User: The target is a PemK-like protein from Natronococcus, and the binder is a nanobody, numbered sequentially along its chain.

Target: MNEPFPRGAVVVSGDLVGSRSKRPFVLISTEAHPFYGEEYTAIPLTTTSRSAAFELTETRFREGGLPRRSYALPWNIATLKHEGVSTHAGTLTQEATETLVEQAIGYLREDPP

Starting binder: QVQLVESGGGLVQAGGSLRLSCAASGYISSLLNMGWYRQAPGKERELVAGIFLSSGRTYYADSVKGRFTISRDNAKNTVYLQMNSLKPEDTAVYYCAALDRHNLNYYYWGQGTQVTVSS

The predicted pose of the binder on its target:
């Protein structure tokens, strides 16, 4: 079935241009996405610790997880195709998902003076 | 750096209400959120509620939805937790917590305020 993955899902997927190279992403888009069910807005994960990265500890998952310590990169926003997702590895808690989204928005929205 | 000071705890009978306050001071301009966690004796600290300071969006633990309300006074850098329909299982030390957008892996914590709900 092609049921959409839930918001906060951690999935393994190819990016828009590289079907050979699969990596994990956190899905952050909502049902308001104009192509909901076909595309997702997502944030990529890495196993390299970086300044300002969002560590996906076990307490930040409500189900599942990843085999290696992973970090979300909230300044890096990508589009995924539903058909490009190969694995649903886990799902983040609501708090973790919203924290990640709020940080990502903070990189895009100008703060008032 | 950032200091969080809770107030408003106390003893209350089941079915009663309390309002907790948390005042933030120091380098608070980069705080992402503020919220409340609680810890009962012998249990792990757990999320109660939180509010994102830029958007005003709130989130709650399932166990308190419909009974507790988090709110913010922007003028005072203060967050409130209105606790209604209190139950004995809400008895815990309540901690104010915050994240700085520059270090999402480190919470600032207050010292805690005791809430005791008697049957």
């Amino acid at each position: 079935m092609n049921e959409p993955f839930p918001r906060g899902a951690v999935v393994v997927s190819g990016d828009l241009v590289g079907s050979r190279s699969k990596r994990p992403f956190v899905l952050i888009s909502t049902e308001a996405h104009p192509f909901y069910g076909e595309e997702y807005t997502a944030i990529p994960l890495t196993t390299t610790s970086r300044s300002a990265a969002f560590e996906l500890t076990e307490t930040r998952f409500r189900e599942g997880g990843l085999p290696r310590r992973s970090y979300a990169l909230p300044w890096n926003i990508a589009t995924l195709k539903h058909e490009g997702v190969s694995t649903h590895a886990g799902t983040l808690t609501q708090e973790a998902t919203e924290t990640l989204v709020e940080q990502a928005i903070g990189y895009l929205r100008e703060d008032p003076p | 750096q950032v200091q969080l000071v809770e107030s408003g705890g106390g003893l209350v009978q089941a079915g009663g209400s309390l309002r907790l306050s948390c005042a933030a001071s120091g380098y608070i301009s980069s705080l992402l959120n503020m919220g409340w966690y609680r810890q009962a004796p012998g249990k792990e600290r757990e999320l109660v509620a939180g509010i994102f300071l830029s958007s005003g969006r709130t989130y709650y633990a399932d166990s308190v939805k419909g009974r507790f309300t988090i709110s913010r006074d922007n003028a005072k850098n203060t967050v409130y937790l209105q606790m209604n329909s209190l139950k004995p299982e809400d008895t815990a030390v309540y901690y104010c917590a915050a994240l700085d957008r520059h270090n999402l892996n480190y919470y600032y914590w207050g010292q805690g305020t005791q809430v005791t709900v008697s049957s």

Where do they meet?

Reply: The binder sits against a helix bearing target Glu95, Glu98, Thr99, Glu102 and Gln103, with CDR3 reaching target Ala53, Phe54, Glu55 and Arg60. All structures and binding effects here are computed predictions, not measurements.

User: Binder Leu99 in CDR3 grazes target Thr99. Does L99F hurt or help binding?

Reply: It is predicted to hurt greatly. No reliable pose emerges, perhaps because the ring is too bulky here. The starting design remains the baseline.

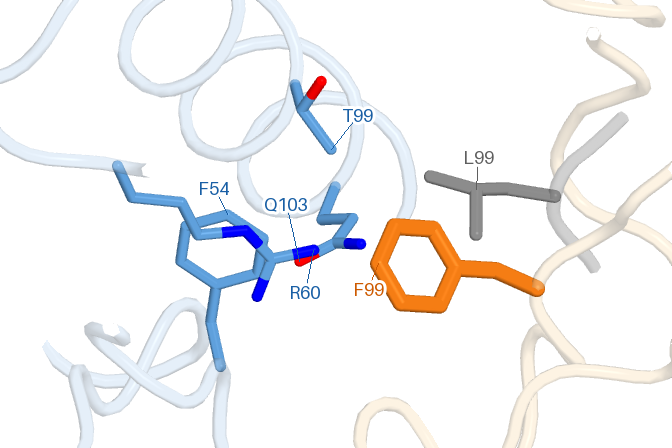
L99F near target Thr99 and Gln103, with the old side chain gray, the new one orange and target residues blue. Only one of the repeated predictions is pictured each time, with dashes for its possible hydrogen bonds; a bond that most other predictions lack is treated as absent in the text.

User: Binder Ser54 in CDR2 has no steady contact. In CDR3, Arg101's backbone hydrogen-bonds to target Gln103, while Leu104 lies against target Phe54 and Gln103 and bonds to Arg60. Is S54Y with R101K and L104I an upgrade?

Reply: Yes, a predicted upgrade, and the new baseline. Binder Tyr54 meets target Arg109, binder Lys101 adds target Gly106 and Tyr107, and binder Ile104 adds target Thr99. Binder His102 also engages target Tyr107. Broader coverage probably helps, though no mutation can take sole credit.

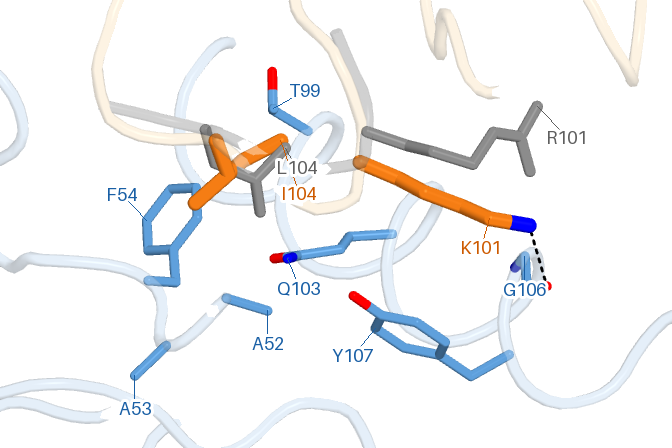
L104I and R101K near target Phe54, Thr99, Gln103 and Tyr107.

User: Binder Phe52 in CDR2 covers target Glu98, Thr99 and Glu102. Does the F52H design bind less well than the baseline?

Reply: Yes, far less well in the prediction. Its placement is uncertain, suggesting that smaller, polar histidine poorly replaces a hydrophobic ring against those side chains' carbon atoms.

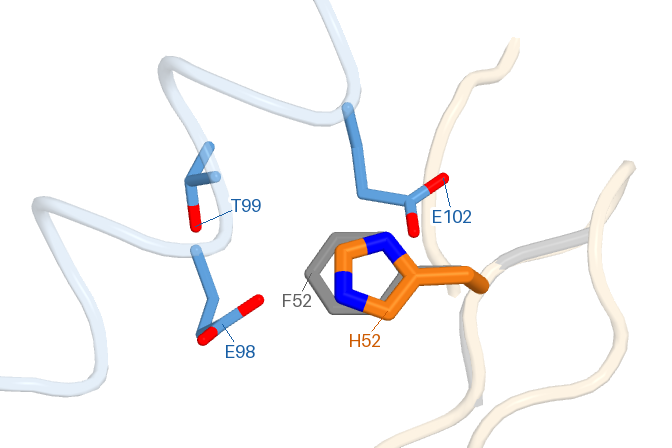
F52H overlaid on the baseline pose, near target Glu98, Thr99 and Glu102.

User: Binder Ser55 in CDR2 hydrogen-bonds to target Glu102. In deciding what to keep, should we expect S55G to bind worse?

Reply: Yes, it is expected to be worse than the baseline. Glycine holds no steady contact, and the missing hydroxyl is the likely cost.

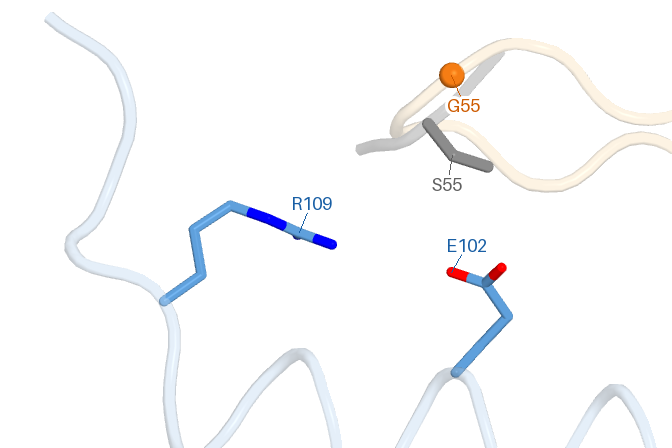
S55G near target Glu102 and Arg109.

User: Binder Leu32 in CDR1 touches target Glu102 and Gln103, and binder Tyr59 in CDR2 brushes target Glu95. CDR3's Asn105 hydrogen-bonds to target Arg60 and the backbone of target Ala53 and Glu55. Rate L32M with Y59A and N105R.

Reply: Very harmful, the prediction suggests. No convincing complex forms. Arginine may be too long to reproduce asparagine's bonds, but the other mutations could contribute.

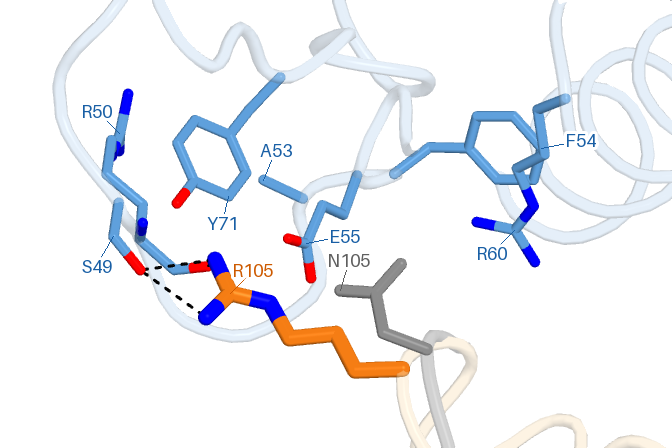
N105R near target Ala53, Glu55 and Arg60.

User: Binder Leu53 in CDR2 has no lasting target contact. Does L53F hurt or help?

Reply: It helps predicted binding greatly and joins the baseline. The backbones of binder Phe53 and Tyr54 now bond to target Glu102, and the tyrosine settles against target Ile105 and Gly106. The new ring may work indirectly, by positioning the loop.

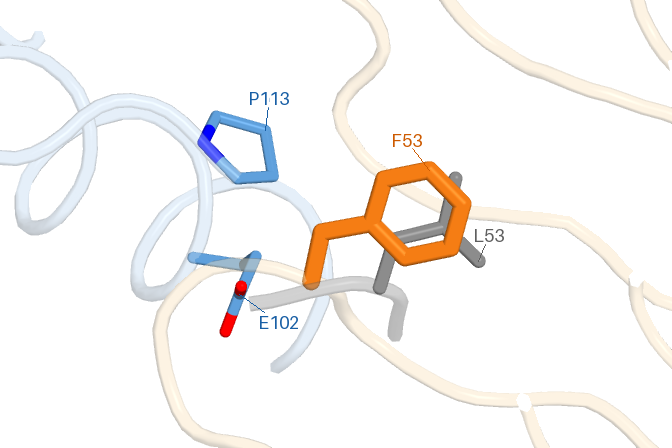
L53F near target Glu102 and Pro113.

User: Binder Leu32 and Phe52 both contact target Glu102, while binder Ile104 rests on target Phe54, Thr99 and Gln103. Is L32N with F52Q and I104K an upgrade?

Reply: No, a large predicted downgrade. The binder finds no dependable position, plausibly because hydrophobic contact residues become polar or charged together.

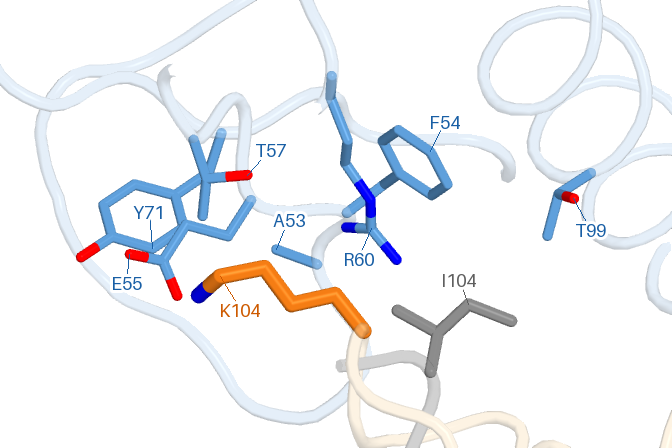
I104K overlaid on the baseline pose, near target Phe54, Arg60 and Thr99.

User: Binder His102 in CDR3 lies against target Tyr107 and hydrogen-bonds to it. Does H102R bind less well?

Reply: Yes, much less well, as modelled. Arginine only skims target Ala52, and binder Lys101 also loses its packing against target Tyr107. The compact histidine ring seems to support this patch.

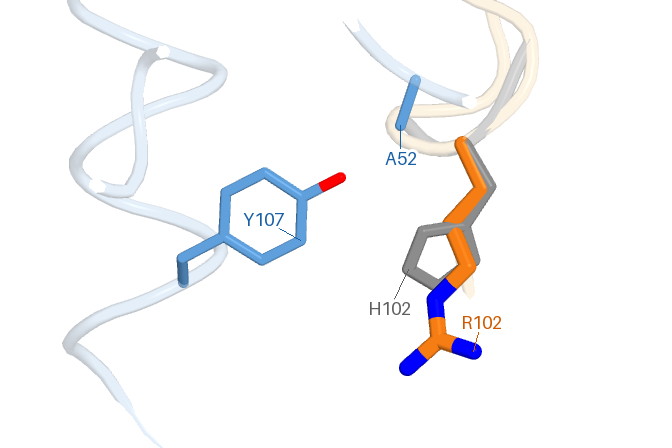
H102R near target Ala52 and Tyr107.

User: Binder Ser29 in CDR1 grazes target Pro112. Binder Phe53 and Tyr54 bond to target Glu102, the tyrosine also covering target Ile105, Gly106 and Pro112. Should S29R with F53V and Y54F bind worse?

Reply: Yes, far worse by prediction. Binder Arg29 brushes target Asp111, binder Val53 loses steady contact, and binder Phe54 touches only target Arg109. Losing the ring at 53 or the hydroxyl at 54 may unseat CDR2.

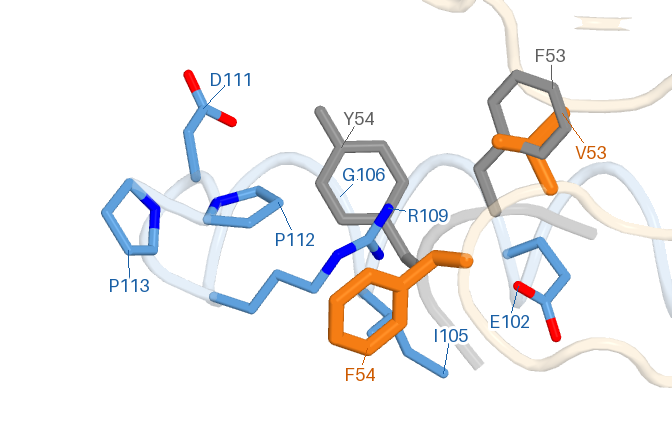
Y54F and F53V near target Glu102, Ile105, Arg109 and Pro112.

User: Binder Leu31 in CDR1 makes no persistent target contact. Rate L31N.

Reply: Most likely very harmful to modelled binding. The pose becomes uncertain, which target contacts don't explain. The leucine might support the binder's own loops.

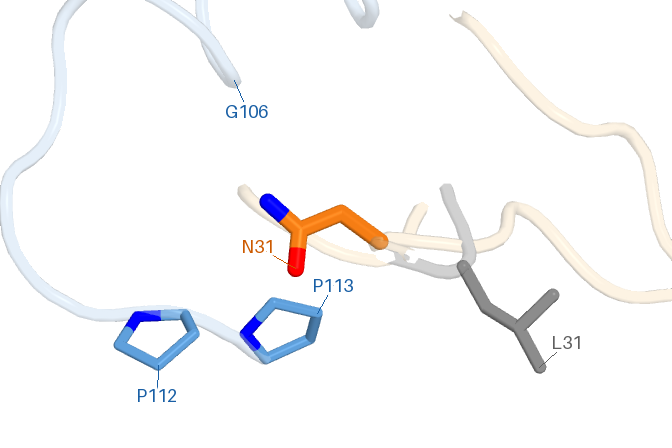
L31N overlaid on the baseline pose, near target Gly106, Pro112 and Pro113.

User: Binder Leu32 touches target Glu102 and Gln103, CDR2's Arg57 forms a salt bridge with target Glu98, and CDR3's Tyr107 hydrogen-bonds to target Glu95. Does L32V with R57I and Y107R hurt or help?

Reply: It is predicted to help, and all three enter the baseline. Binder Val32 retains target Glu102, while binder Ile57 and Arg107 merely brush the old partners. Binder Tyr54 trades its backbone bond to target Arg109 for packing. These contacts don't readily explain the gain.

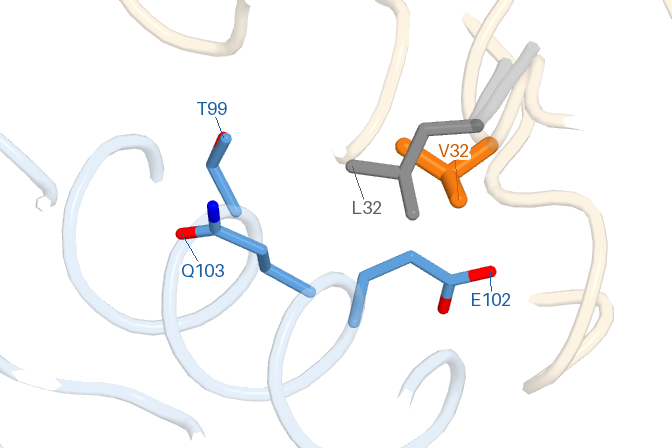
L32V near target Thr99, Glu102 and Gln103.

User: Binder Phe52 covers target Glu98, Thr99 and Glu102, binder Phe53 now reaches target Pro113, and binder Lys101 bonds to target Gln103, Gly106 and Tyr107. Is F52L with F53L and K101R an upgrade?

Reply: No, a steep computed downgrade. The leucines miss target Thr99 and Pro113, binder Tyr54 loses packing, and binder Arg101 approaches target Arg109. Reduced coverage and charge repulsion may outweigh new bonds elsewhere.

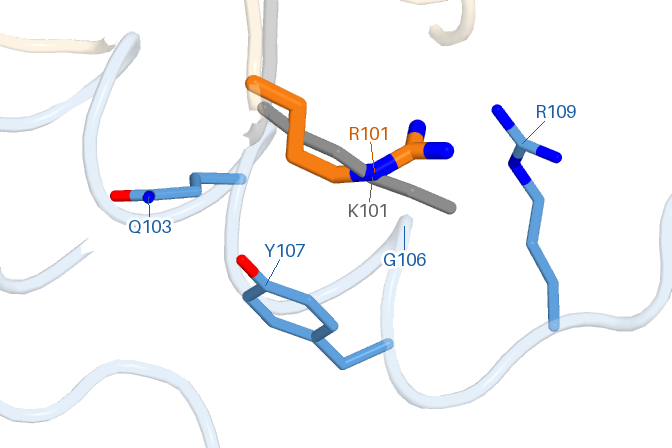
K101R near target Gln103, Gly106, Tyr107 and Arg109.

User: Binder Phe53 and Lys101 have those same baseline contacts, and binder Ile57 skims target Glu98. Does F53I with I57Y and K101R bind less well?

Reply: Yes, predicted binding is far weaker. Binder Tyr57 bonds to target Gln94 and binder Arg101 pairs with target Asp111, but binder Ile53 scarcely reaches target Glu102. Binder Tyr54 and framework Arg72 both lose target Pro113. The new polar contacts apparently cannot compensate.

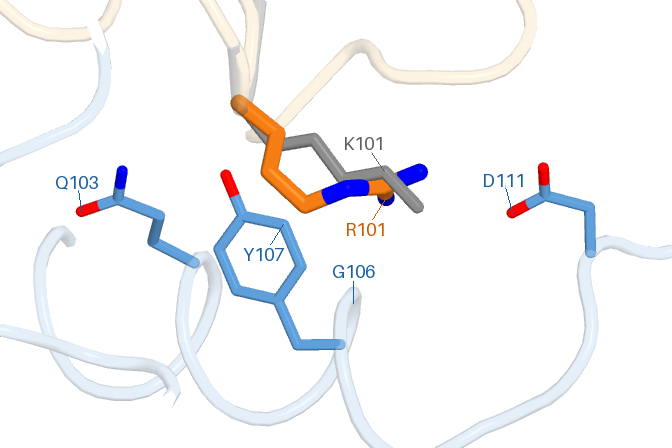
K101R near target Gln103, Gly106, Tyr107 and Asp111.

User: Binder Val32 touches target Glu102, binder Tyr59 grazes target Glu95, and binder Ile104 sits on target Phe54, Thr99 and Gln103. Should V32I with Y59N and I104N bind worse?

Reply: Yes, it is expected to be much worse. Binder Ile32 adds target Gln103, and binder Asn59 loses contact. Binder Asn104 gains hydrogen bonds to target Arg60 and Gln103, but these may not repay the cost of stripping water from its amide.

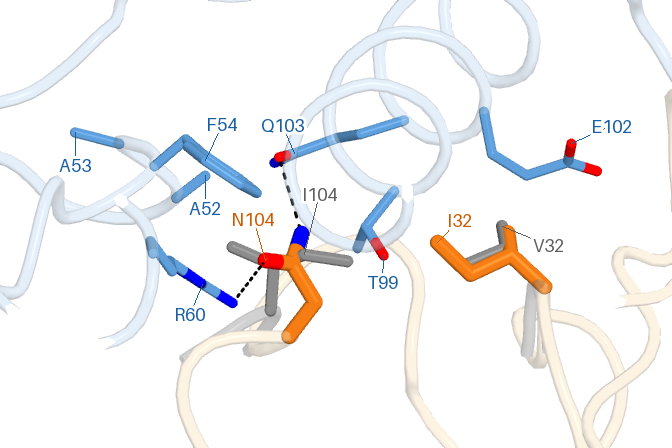
I104N and V32I near target Phe54, Arg60, Glu102 and Gln103.

User: Binder Tyr54 spreads from target Glu102 to Pro113, binder Ile57 brushes target Glu98, and binder Lys101 holds target Gln103, Gly106 and Tyr107. Rate Y54S with I57T and K101R.

Reply: Very harmful, as computed. The serine keeps only target Glu102, the arginine only target Gln103, and the threonine nothing steady. Binder Phe53 and Ser55 lose their backbone bonds to target Glu102, suggesting that the tyrosine anchors its neighbors.

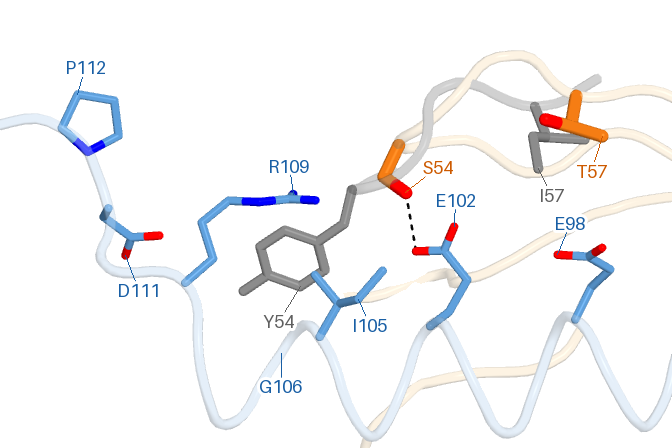
Y54S and I57T near target Glu98, Glu102, Ile105 and Pro112.

User: Binder Ser29 skims target Pro112, binder Ser55 bonds to target Glu102, and binder Asn105 to target Ala53, Glu55 and Arg60. Does S29F with S55H and N105S hurt or help?

Reply: It hurts predicted binding severely. No trustworthy pose results, possibly because hydrogen bonds in both CDR2 and CDR3 depend on side-chain length.

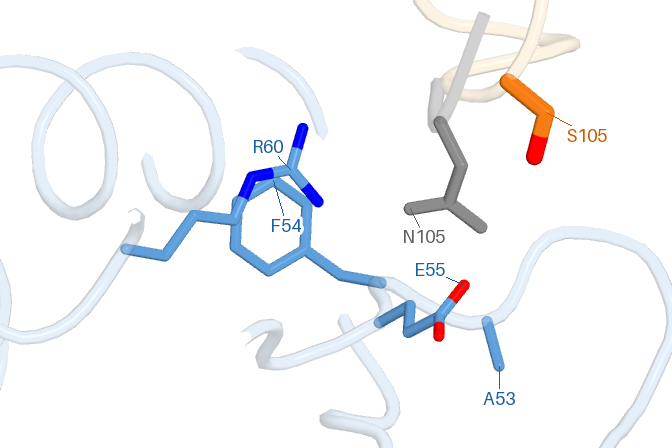
N105S near target Ala53, Glu55 and Arg60.

User: Binder Phe53 contacts target Glu102 and Pro113, while binder Tyr59 and Arg107 lightly touch target Glu95. Is F53M with Y59L and R107I an upgrade?

Reply: No, a major modelled downgrade. The pose shifts: binder Leu59 meets target Gln94 and Glu95, binder Ile107 has no steady partner, and binder Tyr54 loses packing against target Arg109, Pro112 and Pro113. Flexible methionine keeps the backbone bond but may brace the loop poorly.

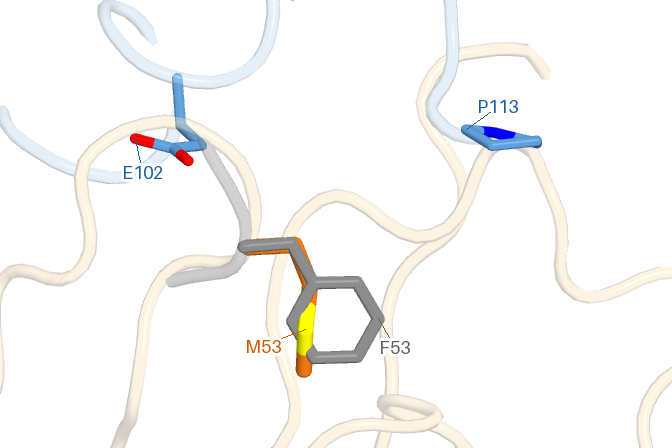
F53M near target Glu102 and Pro113.

User: Binder Phe52 and Ile104 both lie against target Thr99 and nearby residues, and binder His102 holds target Tyr107. Does F52A with H102W and I104Y bind less well?

Reply: Yes, far less well by prediction. Alanine retains only target Glu102, tryptophan finds no stable contact, and tyrosine exchanges target Thr99 for Glu102. The new sizes probably fit poorly, though their effects can't be separated.

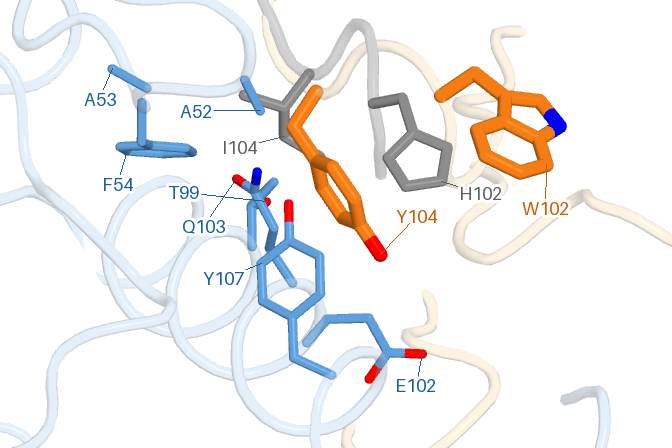
I104Y and H102W near target Phe54, Thr99, Glu102 and Tyr107.

User: Which design is best overall?

Reply: The one carrying L32V, L53F, S54Y, R57I, R101K, L104I and Y107R. It has a confidently modelled interface and is predicted to bind far better than the start.

Final binder: QVQLVESGGGLVQAGGSLRLSCAASGYISSLVNMGWYRQAPGKERELVAGIFFYSGITYYADSVKGRFTISRDNAKNTVYLQMNSLKPEDTAVYYCAALDKHNINYRYWGQGTQVTVSS

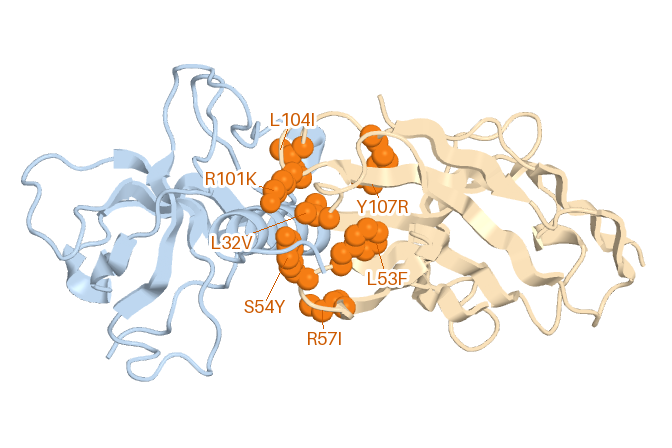
The final complex, with the target pale blue, the binder pale orange and mutated side chains as orange spheres.

User: What does this target want from a binder?

Reply: The predictions favor an aromatic CDR2 around target Glu102. Binder Phe52 covers the helix, binder Phe53 and Tyr54 extend to the target's tail, and binder Ser55 supplies a hydroxyl for the glutamate. In CDR1, they favor aliphatic Leu31 and Val32.

In CDR3, they favor Leu99, Lys101 and His102, the latter two against target Tyr107. Hydrophobic binder Ile104 suits target Phe54 and Thr99, and binder Asn105 offers an amide to the target's loop backbone and Arg60. The preferences at binder positions 32, 54, 101, 104 and 105 are less certain, since they come only from combined mutations.

The predictions discourage replacing the binder's CDR2 rings with smaller side chains, making its hydrophobic positions polar, enlarging Leu99 or displacing His102. Close fit and backbone hydrogen bonds appear to matter more here than extra salt bridges.